Nanobody design against an antibiotic biosynthesis monooxygenase family protein

The target, an antibiotic biosynthesis monooxygenase family protein from Streptosporangiales, possibly one domain of it: MIAVTRFTVPAEEAESFTGQARSVLTALETMPGHDGGRLARAMDDQDLWLMITEWEGAGFYRRALSNFEVRMAILPLMTYMINEPGAYEPV

The starting nanobody, numbered sequentially rather than by an antibody scheme: QVQLQESGGGLVEAGGSLRLSCLGSGLTVSDYDMGWFRQAPGKEREFVASIFSGDGATNYADSVKGRFTISRDNAKNTVYLQMSSLKPEDTAVYYCAGLSNFSTVVWGQGTQVTVSS

Here is the predicted structure of the unmutated complex.
């Protein structure tokens, strides 16, 4: 199962955002069923960022999002999140 | 289709109180991690308060602790922000937001709060 979250981040906020996003990845890394995670920036749009994580299944991802530390780490990122589907099943 | 609609913003004197409402349509607010955010002119949008799905745990930014209270009325599918002891620095557009258990975010349109001295 693949989770993708995209963010719009003003250039002057990129350093703070990167620290916050890495804290989310670190918190998710400790959760059962976690199979990888990356933070990346679009090569042709410097304000566009991508977080991708991989999970053994959708239930593992859903349970990870219910963890207190994960939820607290996500709160400051919500201001940057693009409103779009974030959970994908492999085909 | 999920939507959030804020109401209750307005002009209030310093030291006063105001209650904001966030009505959910097409979603059950108790299934979402719900929050209030605010943005003053020329500033970045900042976290104000949250109420989590399930047990309803609440969290507050340090700047509003003891003055603001977030709550949820499941029967009305509404999240509230009770603001007390308002200060001019609380002047902002206040946004309601929800996060699904699959990381999908939804935002309201915002409601203006203006605190006069």

Every structure and binding effect described here is computed, and none has been measured.

1. Does binding to the target get worse or better with F52N/S103D? Far worse than the starting design, by prediction. The binder's F52, in CDR2, lies against the target's helical F68, R71, M72 and L75, while S103, in CDR3, hydrogen-bonds to target Y61. The variant cannot be placed reliably, so its contacts are unknown. Trading an aromatic ring for a small amide plausibly uncovers a greasy patch, though the new charge could also matter.

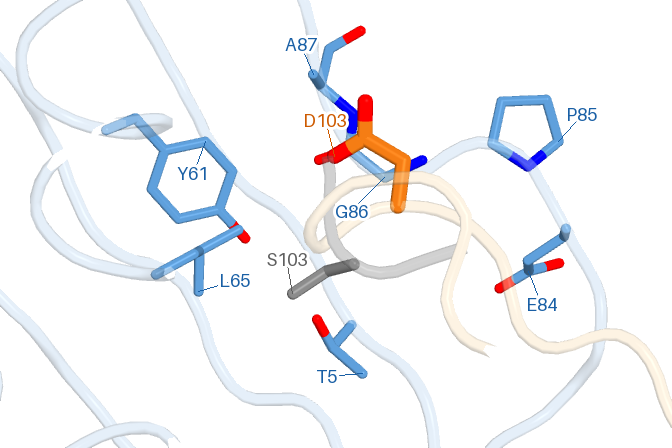
S103D near target Y61, E84 and G86, with the variant laid onto the earlier design's pose, the old side chain gray, the new one orange and target residues blue. Here and below, any dashes link polar atoms that lie close in one sampled model; the description keeps to bonds found in a majority of the models.

2. If you try S50I/G98R, what outcome would you anticipate? A large predicted decline. The binder's S50, in CDR2, rests on target L75, and G98, in CDR3, just grazes target M78. No dependable binding arrangement emerges for the variant. Both mutations add bulk where small residues face the target, so crowding is a possible cause.

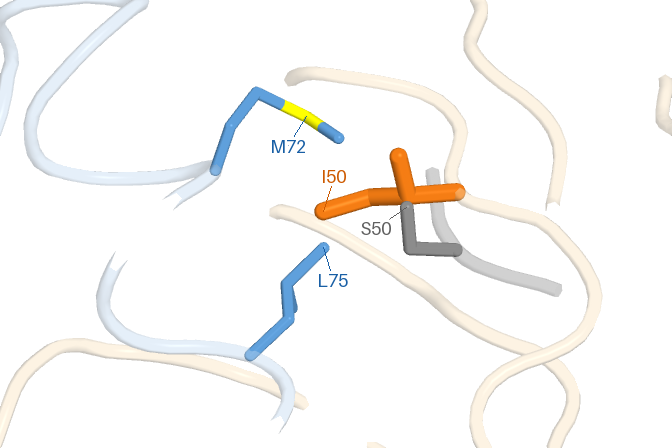
S50I beside target M72 and L75.

3. Does F52W/L99F bind less well than the best design so far? Yes, less well in the prediction. The binder's L99, in CDR3, nestles against target I74, M78 and M81, and F52 covers the patch around target L75. Both replacements remain hydrophobic, yet the variant's position is uncertain. These surfaces may need a particular shape as well as a greasy partner.

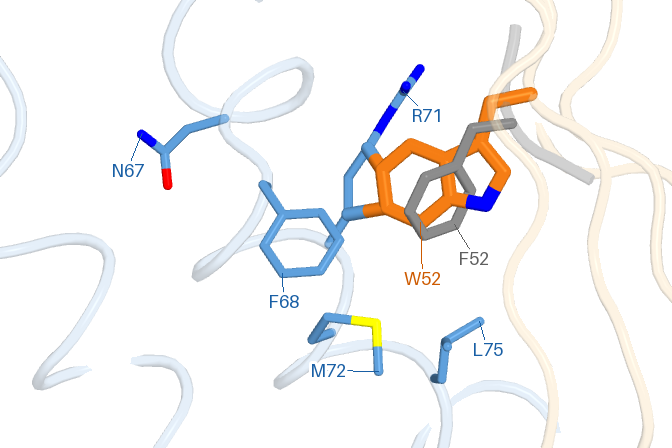
F52W among target F68, R71, M72 and L75.

4. Is G98I/F102W harmful or helpful to the complex? Harmful, as modelled. The binder's F102, in CDR3, leans on target Y61, R62 and A87, while G98 sits at the edge of target M78. With both enlarged, the model settles on no clear arrangement, leaving no contacts to explain the decline.

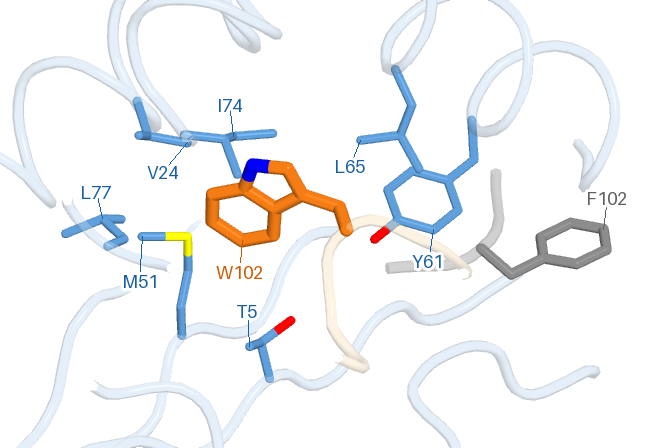
F102W near target T5, Y61, L65 and I74, with the variant laid onto the earlier design's pose.

5. Does predicted binding get worse or better with D33N/N101G? Far better. In CDR1, binder residue 33 exchanges a salt bridge with target R71 for a hydrogen bond. In CDR3, residue 101 leaves target R62 and only brushes L65. The neighbouring F102 moves off target A87 and onto the strand residues T5 and F7, with a backbone hydrogen bond to T5. Glycine may let the loop seat this ring more deeply, outweighing small packing losses elsewhere, though neither mutation is tested alone. Both are kept in the new best design so far.

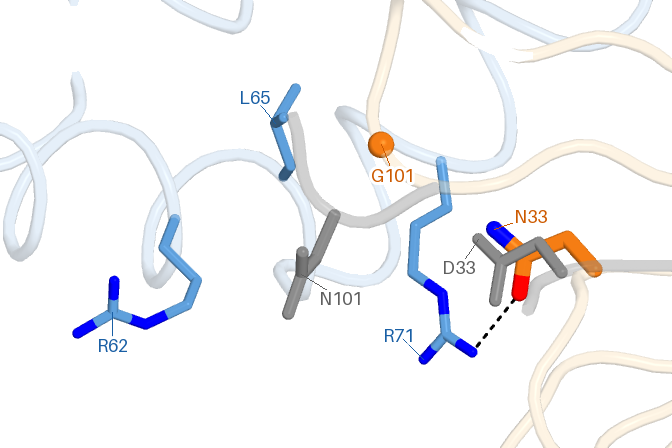
D33N/N101G with target R62, L65 and R71.

6. What would you anticipate from F52G/N59G? A steep decline in computed binding. These CDR2 mutations remove the ring covering target F68, R71, M72 and L75 and the amide resting on M72, and the glycines scarcely reach the target. The binder's N33 and the backbone of S53 also lose hydrogen bonds to target R71. New contacts, including a salt bridge from binder D55 to R71, apparently cannot replace what is lost.

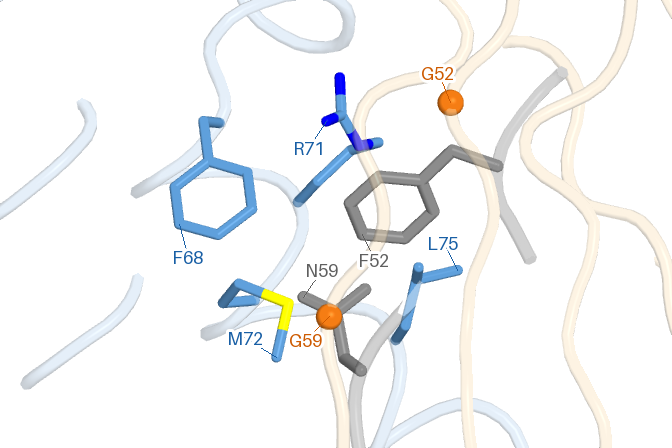
F52G/N59G facing target F68, R71, M72 and L75.

7. Does N33D/T104G bind less well than the best design so far? Yes, it is predicted to. The binder's D33 restores the salt bridge to target R71, while CDR3 residue 104 only skims the target loop at N83, before and after. The contacts do not explain the decline, but regaining a charge pair evidently does not guarantee a better result.

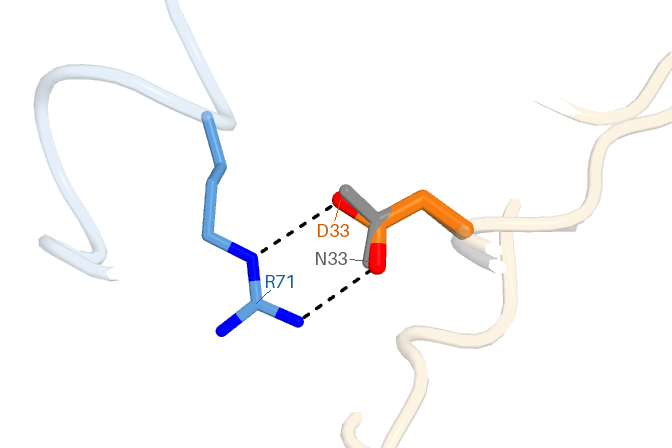
N33D beside target R71.

8. Is N33Q/V105N harmful or helpful? Very harmful, according to the prediction. The longer Q33 lies on target L75 instead of hydrogen-bonding to R71. Meanwhile, binder F52 loses L75, and S53 loses its backbone bond to R71. In CDR3, N105 keeps the backbone bond to target N83 and trades packing there for a hydrogen bond to the backbone of M78. The disturbed CDR2 contacts may cost more than that bond returns.

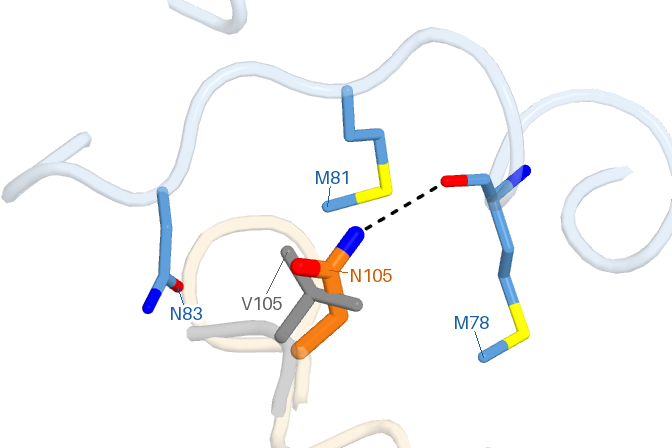
V105N near target M78, M81 and N83.

9. Does binding get worse or better with F102L/V105A? Much worse, the model predicts. The binder's F102 fills a hydrophobic pocket lined by target T5, F7, V24, M51, L65, I74, L77 and M81. Leucine keeps the backbone bond to T5 but packs against only L65 and I74. Binder A105 retains its backbone bond to target N83 and settles against M78 and M81. An underfilled pocket is the likelier problem.

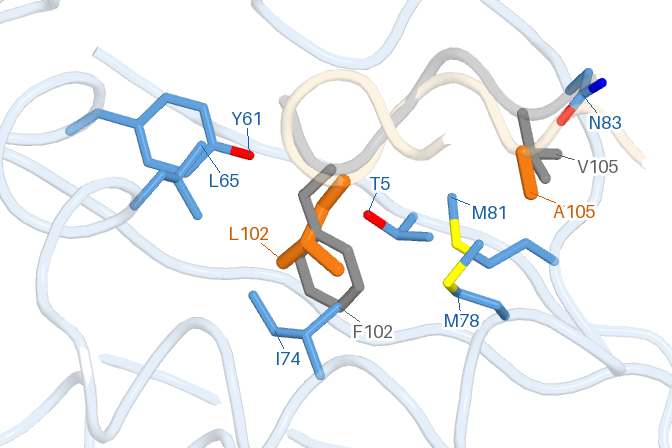
F102L/V105A with target T5, L65, I74, M78, M81 and N83.

10. If you try S53G/A97T, what should you expect? Essentially no change in predicted binding. The binder's G53 loses serine's side-chain hydrogen bond to target R71 but keeps the backbone one. T97, at the base of CDR3, makes fuller contact with target M78, and binder D55 pairs with R71. Either the serine hydroxyl matters little or the gains offset its loss. The mutations are not kept.

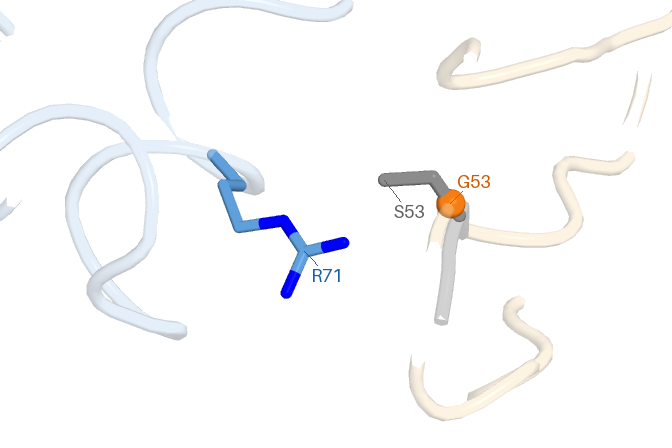
S53G next to target R71.

11. Does F102N/S103G bind less well than the best design so far? Yes, as computed. The binder's N102 is out of the pocket, resting on target A87 without the backbone bond to T5. G103 loses the backbone hydrogen bond that S103 makes with target E84. A polar amide is a poor match for a hydrophobic pocket, and the extra glycine may loosen the loop.

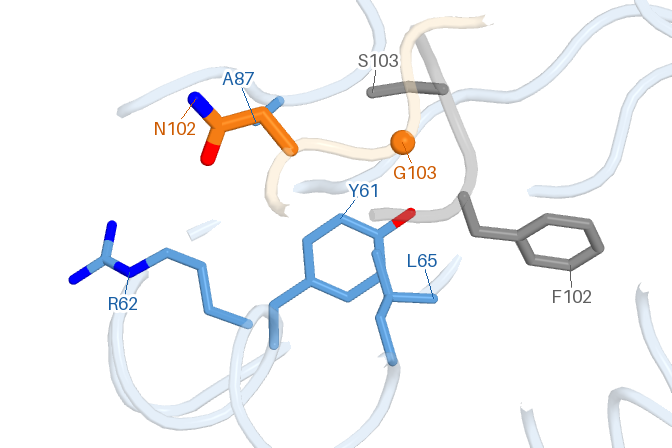
F102N/S103G near target Y61, R62, L65 and A87, with the old binder laid onto the new pose.

12. Is G98S/L99V harmful or helpful to the complex? Severely harmful in the model. The binder's G98 and L99 face target M78, with L99 also contacting M81. The variant has no trustworthy placement. Valine may be too short to reach the methionines, or even serine may intrude where glycine leaves room.

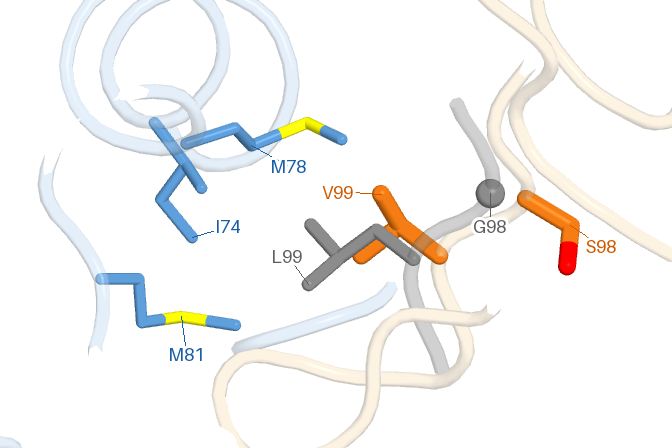
G98S/L99V near target I74, M78 and M81.

13. Does binding get worse or better with L99R/S103N? Worse, by prediction. The binder's R99 keeps target M78 and M81 and adds I74, while N103 packs on target T5 and M81 and hydrogen-bonds to the backbone of I82 and E84. However, binder F102 loses its backbone bond to T5. That loss, or a charge placed among hydrophobic residues, may outweigh the added contacts.

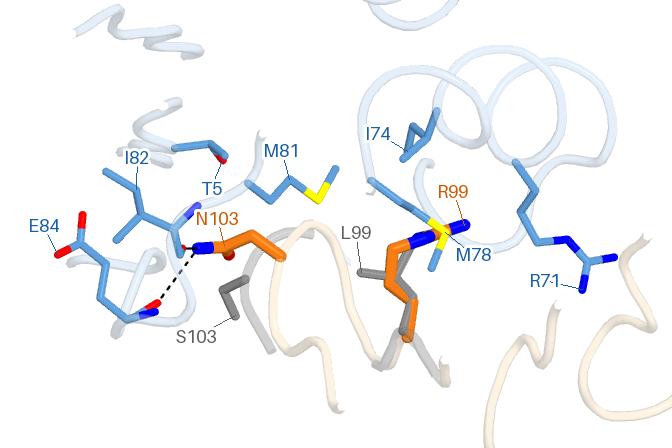
L99R/S103N with target T5, I74, M78, M81, I82 and E84.

14. What outcome would you anticipate for S53N/G98N? A large fall in predicted binding. The binder's S53 hydrogen-bonds to target R71, and G98 lies just off target M78. Asparagine is larger than either, and the model cannot dock the variant with confidence. Every variant so far that replaces G98 shares this uncertainty, which casts suspicion on that position.

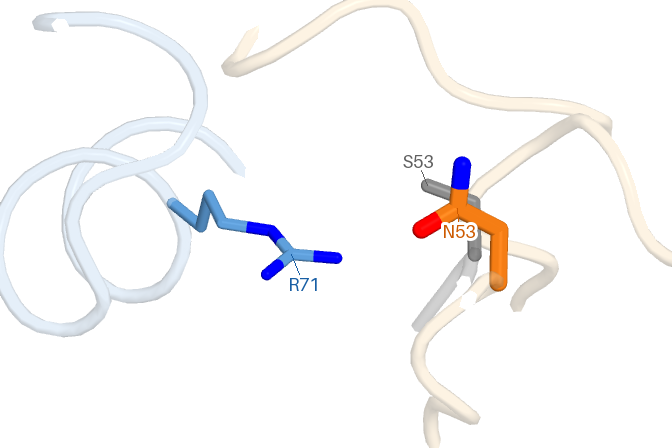
S53N near target R71, with the variant laid onto the earlier design's pose.

15. Does S53P/G98A bind less well than the best design so far? Yes, far less well in the calculation, and again without a reliable placement. Proline at binder position 53 removes the hydroxyl and constrains the backbone that bonds to target R71. Alanine adds only a methyl group beside target M78, but position 98 may need glycine's lack of bulk or its backbone freedom. Either mutation could be responsible.

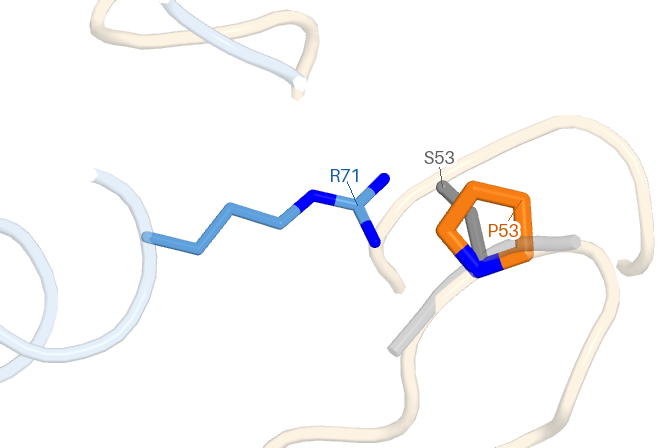
S53P beside target R71.

16. Is L99I/S103L harmful or helpful? It is predicted to be very harmful. The binder's I99 still contacts target M78 and M81. L103, however, abandons the backbone bond to target E84 and takes up L65 and I74, part of the pocket used by binder F102. That ring leaves T5 and F7 and returns to target Y61, R62 and A87, as in the starting design. The new leucine appears to displace it.

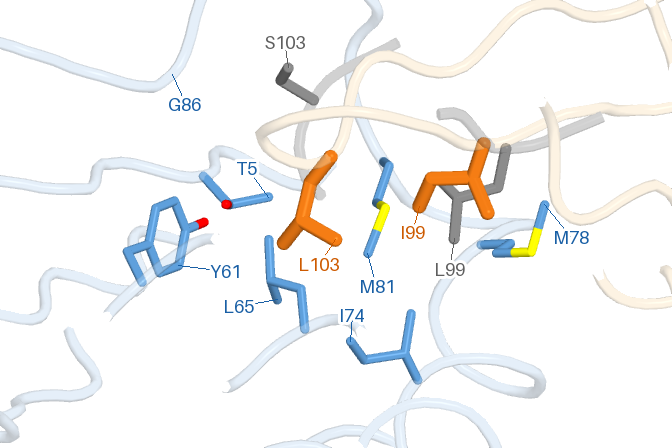
L99I/S103L with target T5, Y61, L65, I74, M78 and M81.

17. Does predicted binding get worse or better with N33L/S103T? Far worse. The binder's L33 cannot hydrogen-bond through its side chain and turns from target R71 to L75. As with N33Q, binder S53 loses its backbone bond to R71. T103 rests on target P85 in place of the backbone bond to E84. Polar links are lost at both CDR2 and CDR3, which probably explains the drop.

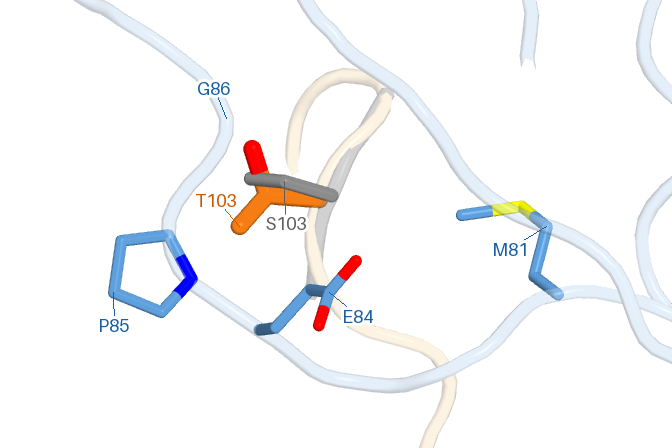
S103T beside target M81, E84, P85 and G86.

18. If you try G56D/S100R, what would you anticipate? A predicted improvement. Neither binder position, 56 in CDR2 or 100 in CDR3, touches the target consistently before or after. Nearby, binder D55 gains a salt bridge with target R71, and V105 packs on target M81. The mutations may act through loop shape or charge, but those same contacts also appear in variants that fare worse, so they do not fully explain the gain. Both mutations join the best design so far.

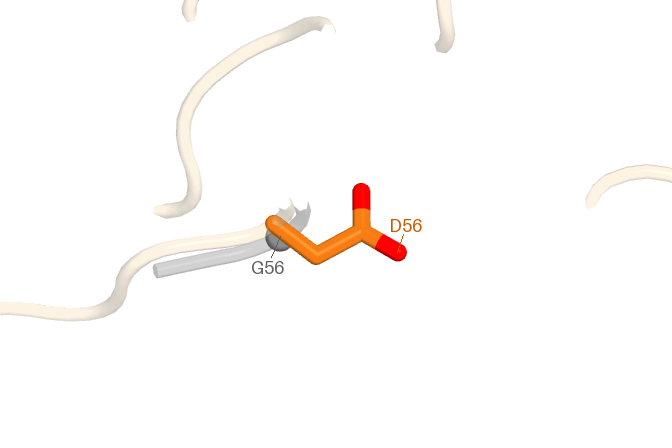
G56D, with no target residue close enough to be drawn.

19. Does F52Y/F102L bind less well than the best design so far? Yes, much less well, as modelled. The binder's Y52 keeps target R71 and L75 but loses F68 and M72, and S53 loses its backbone bond to R71. L102 contacts target Y61, L65 and I74 but misses pocket residues such as F7, V24 and M51. New hydrogen bonds from CDR3 to target Y61, E84 and G86 seem insufficient to offset the poorer packing.

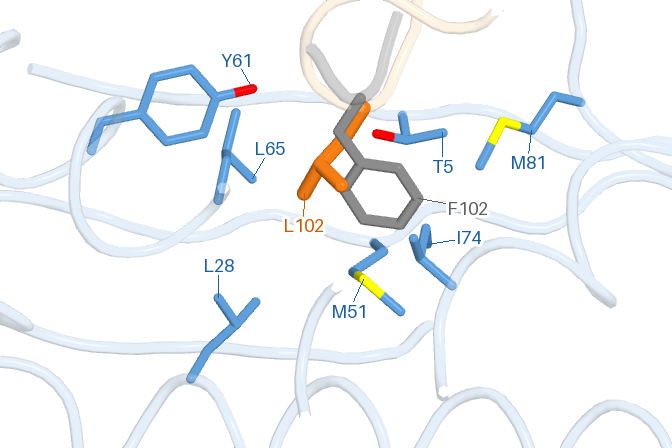
F102L among target T5, M51, Y61, L65, I74 and M81.

The best design overall carries D33N/N101G from step 5 and G56D/S100R from step 18. It is predicted to bind far better than the start, with a confidently modelled interface.

Its sequence is: QVQLQESGGGLVEAGGSLRLSCLGSGLTVSDYNMGWFRQAPGKEREFVASIFSGDDATNYADSVKGRFTISRDNAKNTVYLQMSSLKPEDTAVYYCAGLRGFSTVVWGQGTQVTVSS

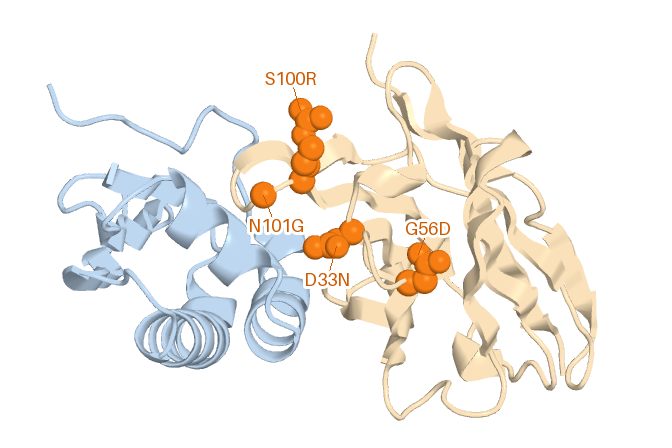
The final complex, with the target pale blue, the binder pale orange and the side chains that differ from the start as orange spheres.

What does this target want from a binder? The predictions favor phenylalanine at binder position 102, filling the pocket between the target's strands and helices, and at 52, covering target F68, R71, M72 and L75. They also favor a hydrophobic face for target L75, M78, T79 and M81, supplied by binder L99 and V105 and the framework's F37, F47 and W107.

Around this packing, the favored polar links run from the backbones of binder F102, S103 and V105 to target T5, E84 and N83, and from the binder's S53 backbone and D55 side chain to target R71. The best design pairs these with asparagine at 33, glycine at 98 and 101, a small residue at 53, aspartate at 56 and arginine at 100.

The predictions argue against any side chain at binder position 98, replacing either key phenylalanine or L99, longer residues at 33, and substitutes for S103, especially one that competes for the pocket. Because every step changes two positions, these preferences are inferred from patterns rather than established for single mutations.